Side-chain swaps in a minibinder for a Nitrospira adhesin-like protein

The starting design is a 90-residue helical minibinder. Its first two helices and the loop between them lie against strands and loops of the target, a surface-adhesin protein E-like domain-containing protein from an unclassified Nitrospira. The third and fourth helices add further contacts. Every structure here, and every verdict on binding, comes from computation rather than measurement.

Target sequence: MNRRKSTQHCRKWLPACFSGFWSLAACLLLNSLSASAEWVAVEKDYLSQGLQTVYVDPDSIRREGDLVTMWQLIDFKWMQGNPRGSTRFLSTMTHKQFDCAEKRVRLLAFTEFSRGMGTGIPADGYVDRGNWMPVEPDSINQALWEVGCGKE

Starting binder: MSEDEREVKRLIESLYQNYIPGSAYREIQRLYREAFAEGGGEEARRAAEELYELMEDVKKEAEKRKGKTRERVVKKLDRILELLERRMRR

In silico complex, binder last:
């Protein structure tokens, strides 16, 4: 009885039973294949570390000419939101596009999440995909531009 | 779009995306769109007042930062507050 909890999710892959040791190996490999995005913390001397941690998903990075897209996640230590409003969140996910040649950035998508690390209840924000902005020094966008574009 | 509206939008987007992502960004987006809605009248005035108060709270937190980052953030917030005051008087 070596499946306990996740065997119900393998119905397509397991017509009945595998031999024991091959089943364990397949499950270990499937765990890595079914993992969600792997968030890597962005550590720059000029970024604040106390309130929030900025992550990038390196597997999400797509490059086409001078343009680079990536997913950013920000995880907050405390609940965020306007005390006078109804919005409360602990993390955000943002899809960004950088222009490496002109050092500009725009938002493609933005979502607030009720819990940390992009979990819980999502709430999508408005983005103006035509709004290109300069990457500012010592900012979150500077750190991500360095990751995507490999320059200062 | 008026010159003031374009400038406020640009300043808020710059602040949030670069420096203060912990702000209630969705709510700030709603407020500046309402504050500058054409023919908005009293609702636009109230949205501008609410956004002004929110930006004052953001400025209070930004003043705890140091160095050139503090200067950049506070300068943008001061300009936003000035433009919102002009909007509230119209």
């Amino acid at each position: 009885m070596n499946r306990r909890k996740s065997t119900q999710h393998c119905r397509k892959w397991l017509p009945a039973c595998f031999s024991g040791f091959w089943s364990l190996a397949a499950c270990l490999l499937l765990n890595s294949l079914s993992a969600s995005a792997e968030w890597v913390a962005v550590e720059k001397d000029y970024l604040s570390q106390g309130l929030q941690t900025v992550y990038v998903d390196p597997d999400s990075i797509r490059r086409e000419g001078d343009l680079v897209t990536m997913w950013q996640l920000i995880d907050f230590k405390w609940m965020q939101g306007n005390p006078r409003g109804s919005t409360r969140f602990l993390s955000t996910m943002t899809h960004k596009q950088f222009d490496c040649a002109e050092k500009r950035v725009r938002l493609l998508a933005f979502t607030e999440f009720s819990r940390g690390m992009g979990t819980g209840i999502p709430a999508d924000g408005y983005v103006d995909r035509g709004n290109w902005m300069p990457v500012e020094p010592d900012s979150i966008n500077q750190a991500l531009w360095e990751v995507g574009c490999g320059k200062e | 779009m008026s010159e003031d509206e374009r400038e406020v939008k640009r300043l808020i987007e710059s602040l949030y995306q670069n420096y203060i992502p912990g702000s209630a960004y969705r709510e700030i987006q709603r407020l500046y769109r309402e504050a500058f809605a054409e023919g908005g009248g009293e609702e636009a005035r109230r949205a501008a007042e609410e956004l002004y108060e929110l930006m004052e709270d953001v400025k209070k937190e930004a003043e705890k930062r140091k160095g050139k980052t503090r200067e950049r953030v506070v300068k943008k917030l001061d300009r936003i507050l000035e433009l919102l005051e002009r909007r509230m008087r119209r």

Each candidate is built on, and compared with, the template: the best design so far. Swapped residues always belong to the binder.

Is there any binding penalty from arginine in place of Leu54? Yes, a large one is predicted. The leucine, in the third helix, rests against the target's Asn82. With the longer, charged arginine, no reliable bound arrangement emerges, so there are no new contacts to explain the loss.

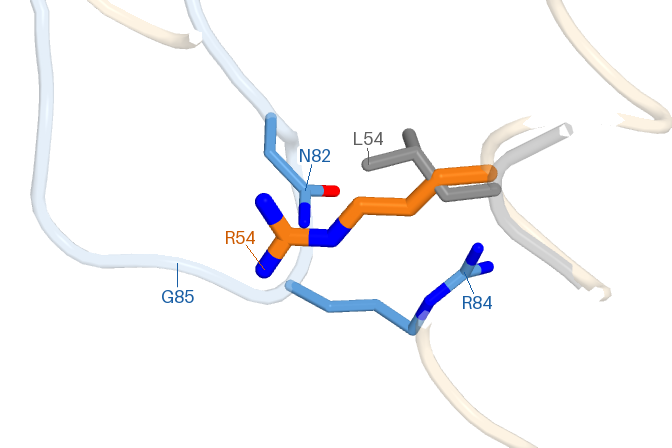
Arginine (orange) in place of Leu54 (gray), overlaid on the earlier pose near the target's Asn82, Arg84 and Gly85 (blue). These views use one predicted model apiece and draw its polar contacts as dashes; only those that persist from model to model count as bonds in the text.

Does lysine in place of Glu13 make a weaker or stronger partner for the target? Much weaker, by prediction. This first-helix glutamate lies against the target's Met133. The swap reverses its charge and leaves the binder's placement uncertain, but the old contact is not a charge pair, so the cause is unclear.

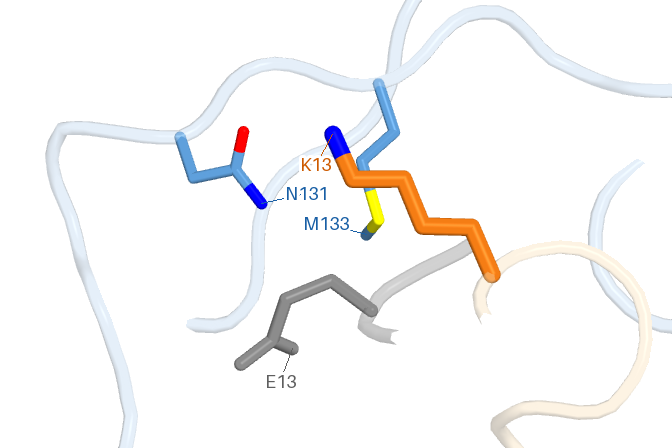
Lysine in place of Glu13, with the target's Asn131 and Met133.

How do alanine in place of Gly22 and arginine in place of Glu53 alter the interaction? They greatly diminish it in the model. The loop glycine grazes the target's Gln52, Phe76, Gln80 and Phe89, while alanine brushes only Phe76. The third-helix glutamate skims the target's Arg84; arginine, which could repel that residue, finds no lasting contact. The binder's Arg26 also stops packing against the target's Glu112. Either swap could be responsible.

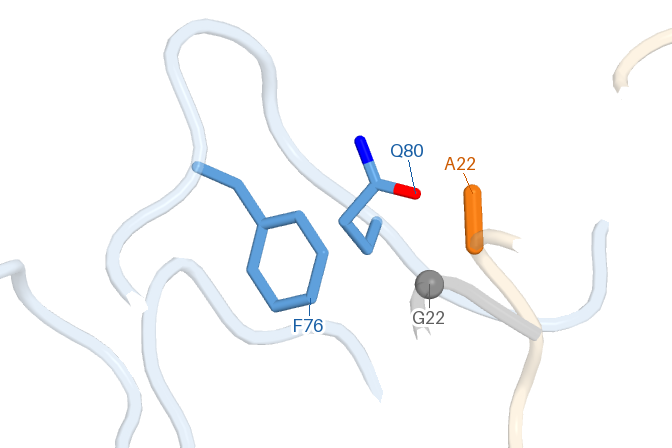
Alanine in place of Gly22, with the target's Phe76 and Gln80.

Gain, loss or no change from phenylalanine in place of Tyr16 together with arginine in place of Leu54? A predicted gain, and this candidate becomes the template. Position 16, in the first helix, sheds its hydroxyl and its steady contact with the target's Phe110, while Arg54 rests on Asn82 as leucine did. The binder's Glu13 gains a hydrogen bond to the target's Asn131, and its Pro21 now meets the target's Phe76. Arg54 fared badly alone, so Phe16 seems to change how it is tolerated, though Phe16 is not tested by itself.

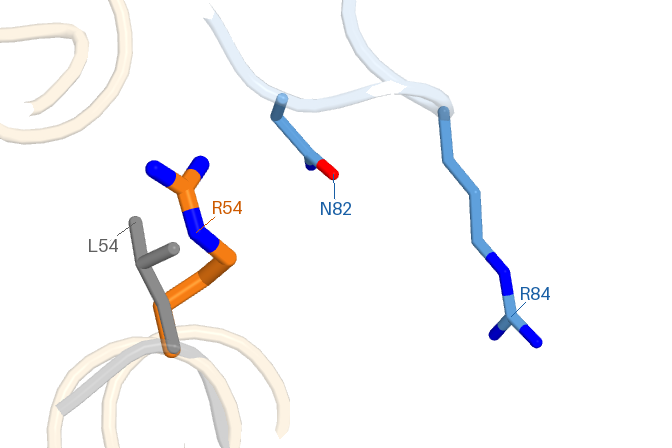
Arginine in place of Leu54, with the target's Asn82 and Arg84.

Could you say whether arginine in place of Asn18 is likely to hurt the interaction? Yes, it is expected to hurt badly. This first-helix asparagine nestles against the target's Glu136, Ser139 and Asn141, hydrogen-bonding to the last two, while its backbone bonds to that of Ile140. Arginine yields no dependable complex, probably because it is too long for a site that suits a short amide.

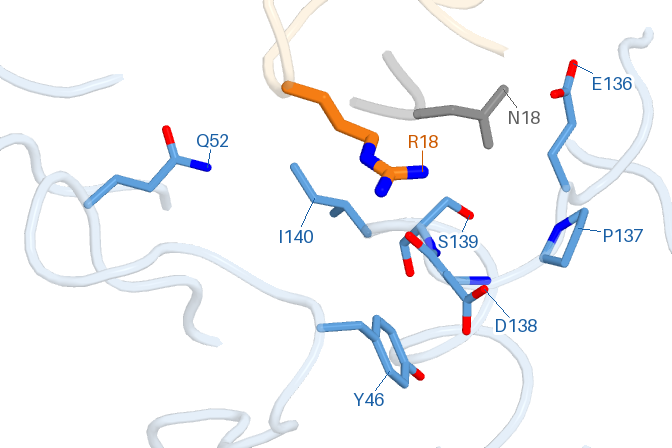
Arginine in place of Asn18, overlaid on the earlier pose near the target's Glu136, Ser139 and Ile140.

Should alanine in place of Asn18 go into an affinity-maturation round? No; it is predicted to undermine binding severely. The backbone bond to the target's Ile140 survives, but a methyl group cannot supply the amide's hydrogen bonds. Nearby, the binder's Tyr19 loses its bond to the backbone of the target's Pro137, and Pro21 leaves the target's Gln52. Being small is evidently not enough here.

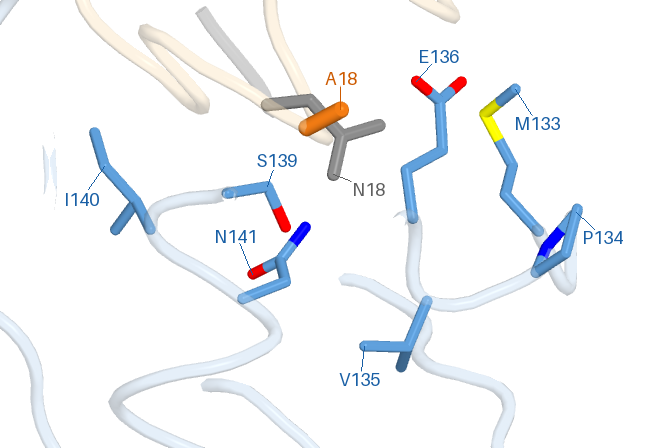
Alanine in place of Asn18, with the target's Glu136, Ser139, Ile140 and Asn141.

Is there a penalty for asparagine in place of Gln17 plus tyrosine in place of Arg72? Yes, the computed penalty is heavy. In the template, Gln17 of the first helix lies on the target's Leu107 and Met133, while Arg72 of the fourth touches Pro137 and forms a salt bridge with Asp138. One swap shortens a side chain and the other removes a charge. No trustworthy pose results, and their effects cannot be separated.

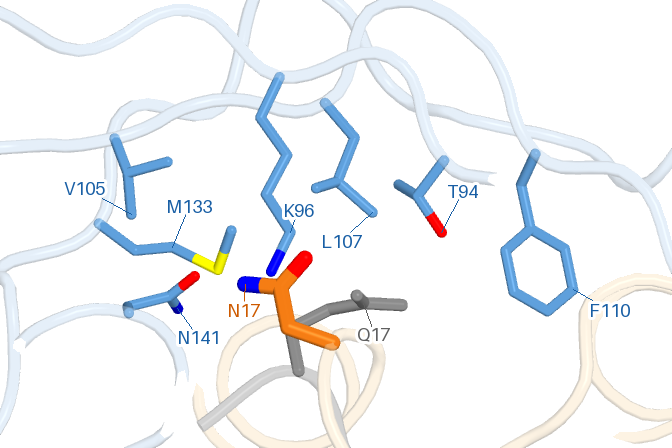
Asparagine in place of Gln17, with target residues including Leu107, Met133 and Asn141.

Is the binder a weaker or stronger partner with valine in place of Asn18? Far weaker, the prediction says, with no well-defined binding position. Valine is near asparagine in size, but it is branched close to the backbone and cannot make side-chain hydrogen bonds to the target's Ser139 and Asn141. With the arginine and alanine results, this suggests a need for both compactness and polarity.

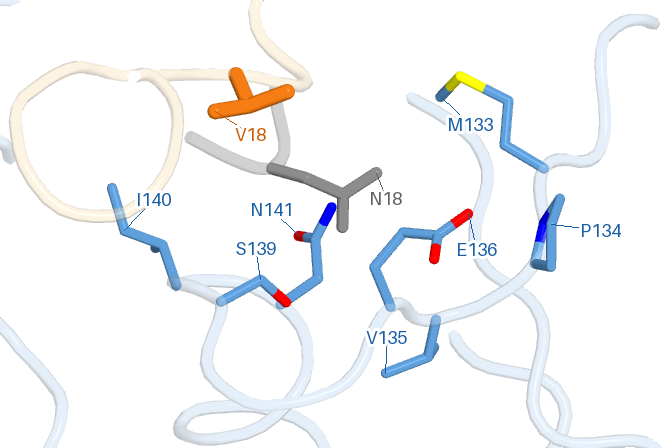
Valine in place of Asn18, with the target's Glu136, Ser139, Ile140 and Asn141.

What does isoleucine in place of Arg54 do to the interaction? It sharply diminishes the modelled binding. Arginine leans on the target's Asn82, whereas the isoleucine candidate has no convincing placement. Leucine, also nonpolar, made that same contact in the starting design, so the contacts offer little explanation.

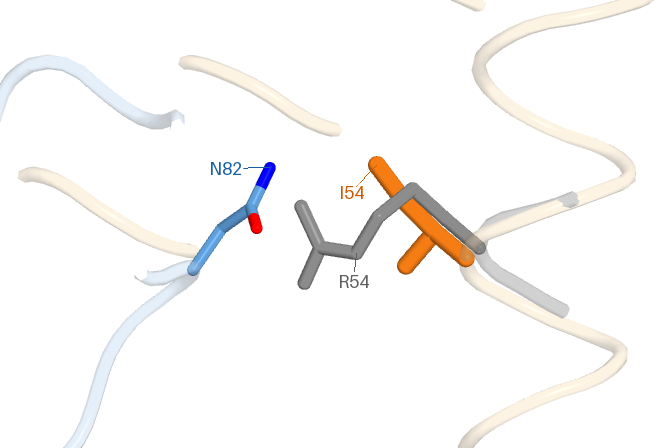
Isoleucine in place of Arg54, overlaid on the earlier pose beside the target's Asn82.

Gain, loss or no change from asparagine in place of Arg26 and tyrosine in place of Arg54? A predicted loss. Arg26 reaches from the second helix to form a salt bridge with the target's Glu112, hydrogen-bond to Thr87 and the Asp124 backbone, and touch Phe110, Ala123 and Gly125. Asparagine keeps only Phe110 and Glu112, with a hydrogen bond replacing the bridge. Tyr54 still meets Asn82. The binder's Glu53 and Asp57 gain salt bridges to the target's Arg84, but Pro21 slips off the target's Gln52 and Phe76. The shorter reach at 26 is a plausible cause, though it is not isolated.

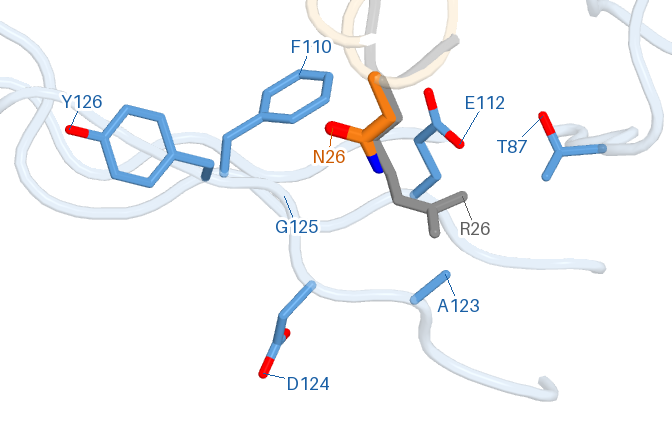
Asparagine in place of Arg26, with target residues including Thr87, Phe110, Glu112 and Asp124.

Is glycine in place of Ala24 likely to hurt? No, it is expected to help, and the swap joins the template. The loop alanine sits against the target's Gly81; glycine only grazes Phe89 and Glu112. No firm new contact explains the gain. Perhaps losing the methyl group, or gaining backbone freedom, lets the loop settle more comfortably.

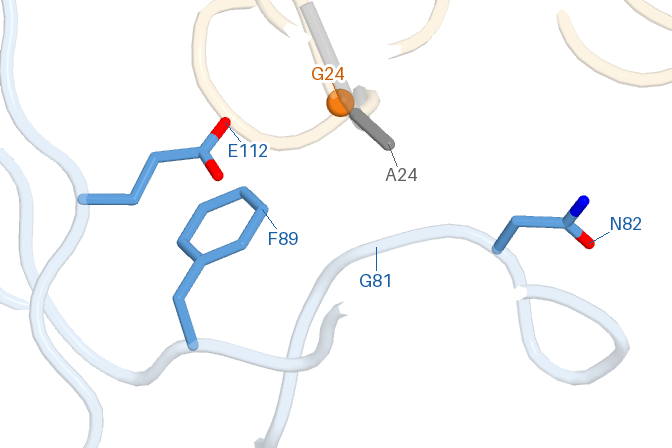
Glycine in place of Ala24, with the target's Gly81, Asn82, Phe89 and Glu112.

Should proline in place of Arg26 and phenylalanine in place of Lys76 go forward for affinity maturation? No; together they greatly weaken predicted binding. Proline touches the target's Phe110, Glu112 and Gly125, but gives up the Glu112 salt bridge and the Thr87 hydrogen bond. In the fourth helix, phenylalanine merely rests on the target's Glu136, where lysine paired with its charge. The binder's Ser14 and Arg65 also lose hydrogen bonds to the target's Glu136 and Gln49, respectively. Both swaps strip a positive partner from an acidic residue, and either may contribute.

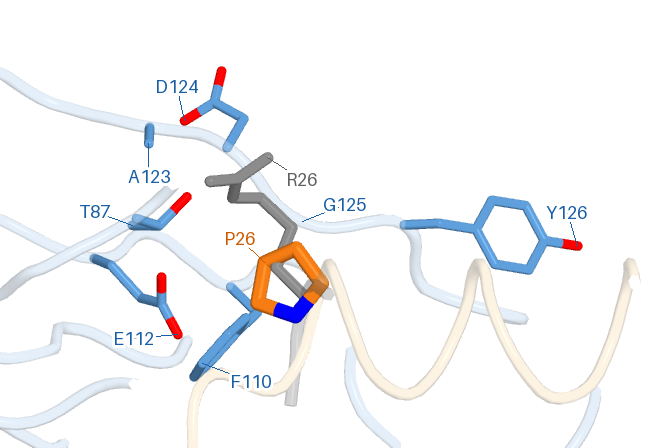
Proline in place of Arg26, with target residues including Thr87, Phe110, Glu112 and Gly125.

Any binding penalty from lysine in place of Arg33 with glutamine in place of Arg54? Essentially none is predicted, and no bonus either, so the template stands. In the second helix, position 33 trades a salt bridge with the target's Asp128 for packing against Tyr126. Gln54 hydrogen-bonds to the target's Asn82 and touches Arg84, and the binder's Glu27 gains hydrogen bonds to the target's Ser86 and Thr87. Gains and losses may simply offset each other.

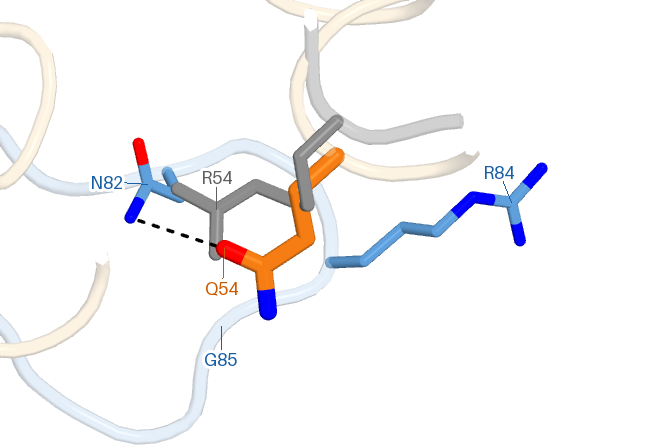
Glutamine in place of Arg54, with the target's Asn82, Arg84 and Gly85.

Does glutamate in place of Arg26 give a weaker or stronger partner? A much weaker one, according to the model. A negative charge now sits close to the target's Glu112, where arginine made a salt bridge. The binder shifts, with Pro21 leaving the target's Phe76 and Tyr25 leaving the target's Phe110. Repulsion, on top of the lost arginine contacts, is the likely reason.

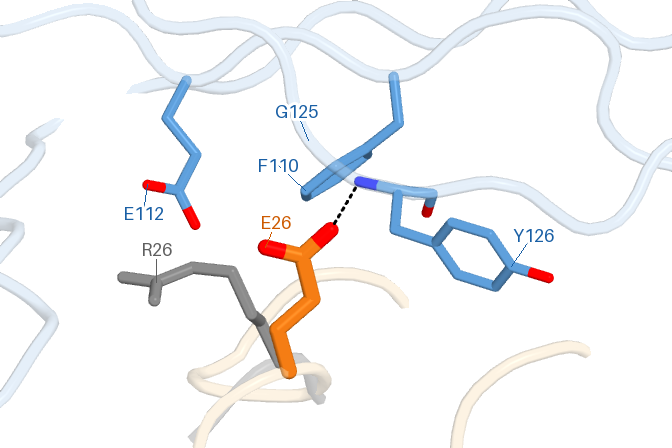
Glutamate in place of Arg26, with the old binder overlaid on the new pose near the target's Phe110, Glu112 and Tyr126.

How do leucine in place of Ser23 and tyrosine in place of Phe36 affect the interaction? They are predicted to enhance it, and both enter the template. Neither the loop position 23 nor the second-helix position 36 touches the target consistently, before or after. Elsewhere, the binder's Phe16 comes to rest on the target's Phe110 and Asn18 bonds to the backbone of the target's Glu136, while Arg65 loses its bond to the target's Gln49. The benefit may come indirectly through the binder's shape, and neither swap can claim it alone.

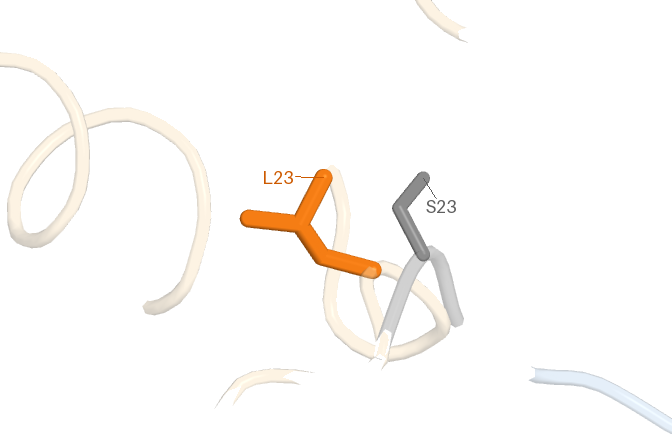
Leucine in place of Ser23, with no target residue close enough to be drawn.

Gain, loss or no change from tyrosine in place of Pro21? A large computed loss. This loop proline tucks against the target's Gln52, Ile74, Phe76 and Ile140. Tyrosine holds no steady contact, the binder moves, and its Asn18 and Tyr19 lose their bonds to the target's backbone at Glu136 and Pro137. The largely nonpolar patch probably suits a compact ring, and proline's rigidity may also shape the loop.

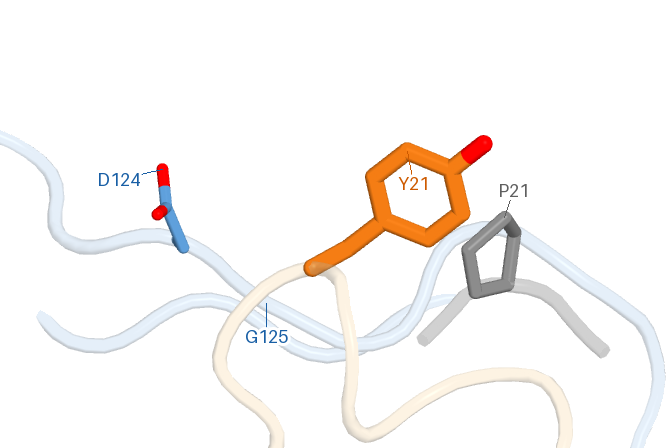
Tyrosine in place of Pro21, with the old binder overlaid on the new pose and the target's Asp124 and Gly125 drawn.

Would tyrosine in place of Gln29 with phenylalanine in place of Arg54 hurt? Probably not: predicted binding stays about the same, and the template is kept. Position 29, in the second helix, moves from the target's Val127 to Tyr126, and Phe54 spreads across the target's Asn82, Arg84 and Gly85. The binder's Glu27 gains a bond to the target's Thr87, but Arg33 loses its bridge to the target's Asp128 and Asn18 its bond to the Glu136 backbone. Broader packing brings no evident net benefit.

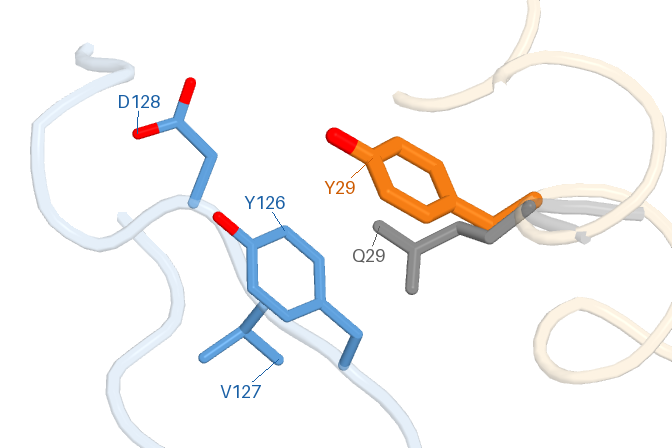
Tyrosine in place of Gln29, with the target's Tyr126, Val127 and Asp128.

Do glutamate in place of Gln17 and aspartate in place of Glu27 belong in an affinity-maturation round? No; the pair is expected to weaken binding considerably. Glu17 still lies on the target's Leu107 and Met133, but its backbone bond switches from Lys96 to Asn141. The shorter Asp27, in the second helix, leaves the target's Asn82 for Gly85 and the Ser86 backbone. The binder's Gln29 and Arg33 let go of the target's Val127 and Asp128. A charge against nonpolar residues may be costly, but either swap could be at fault.

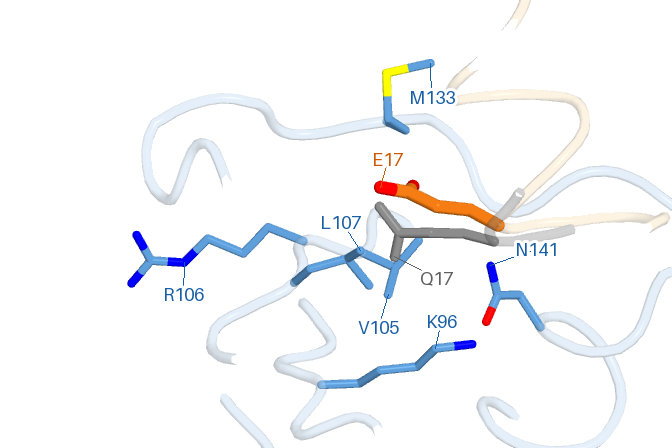
Glutamate in place of Gln17, with target residues including Lys96, Leu107, Met133 and Asn141.

The best design overall carries Phe16, Leu23, Gly24, Tyr36 and Arg54. It is predicted to bind far better than the start, and its interface is modelled with confidence.

Final binder: MSEDEREVKRLIESLFQNYIPGLGYREIQRLYREAYAEGGGEEARRAAEELYERMEDVKKEAEKRKGKTRERVVKKLDRILELLERRMRR

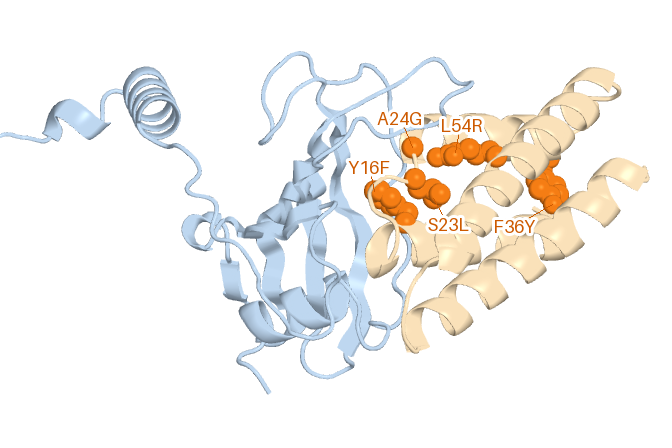
The final complex, with the target pale blue, the binder pale orange and the side chains that differ from the start as orange spheres.

What does this target want from a binder? The predictions most clearly favor a short amide at binder position 18 for the target's Ser139 and Asn141, a compact proline at 21 against the target's Ile74, Phe76 and Ile140, and a long, positive arginine at 26 near the target's Thr87 and Glu112. Glycine is preferred to alanine at 24, and Glu13 to lysine. The final model also sets the binder's Phe16, Gln17 and Tyr25 on the nonpolar surface formed by the target's Leu107, Phe110 and Met133. The binder's Arg33, Asp57, Arg72 and Lys76 pair with the target's Asp128, Arg84, Asp138 and Glu136, respectively, though none of these is tested alone.

The predictions argue against long or nonpolar side chains at 18, a bulky aromatic at 21, and negative charge at 26. Position 54 depends on context: arginine, glutamine and phenylalanine each pass in combination with another swap, while isoleucine fares poorly. They also favor exploring positions just off the interface, since the swaps that improve modelled binding add little direct contact of their own.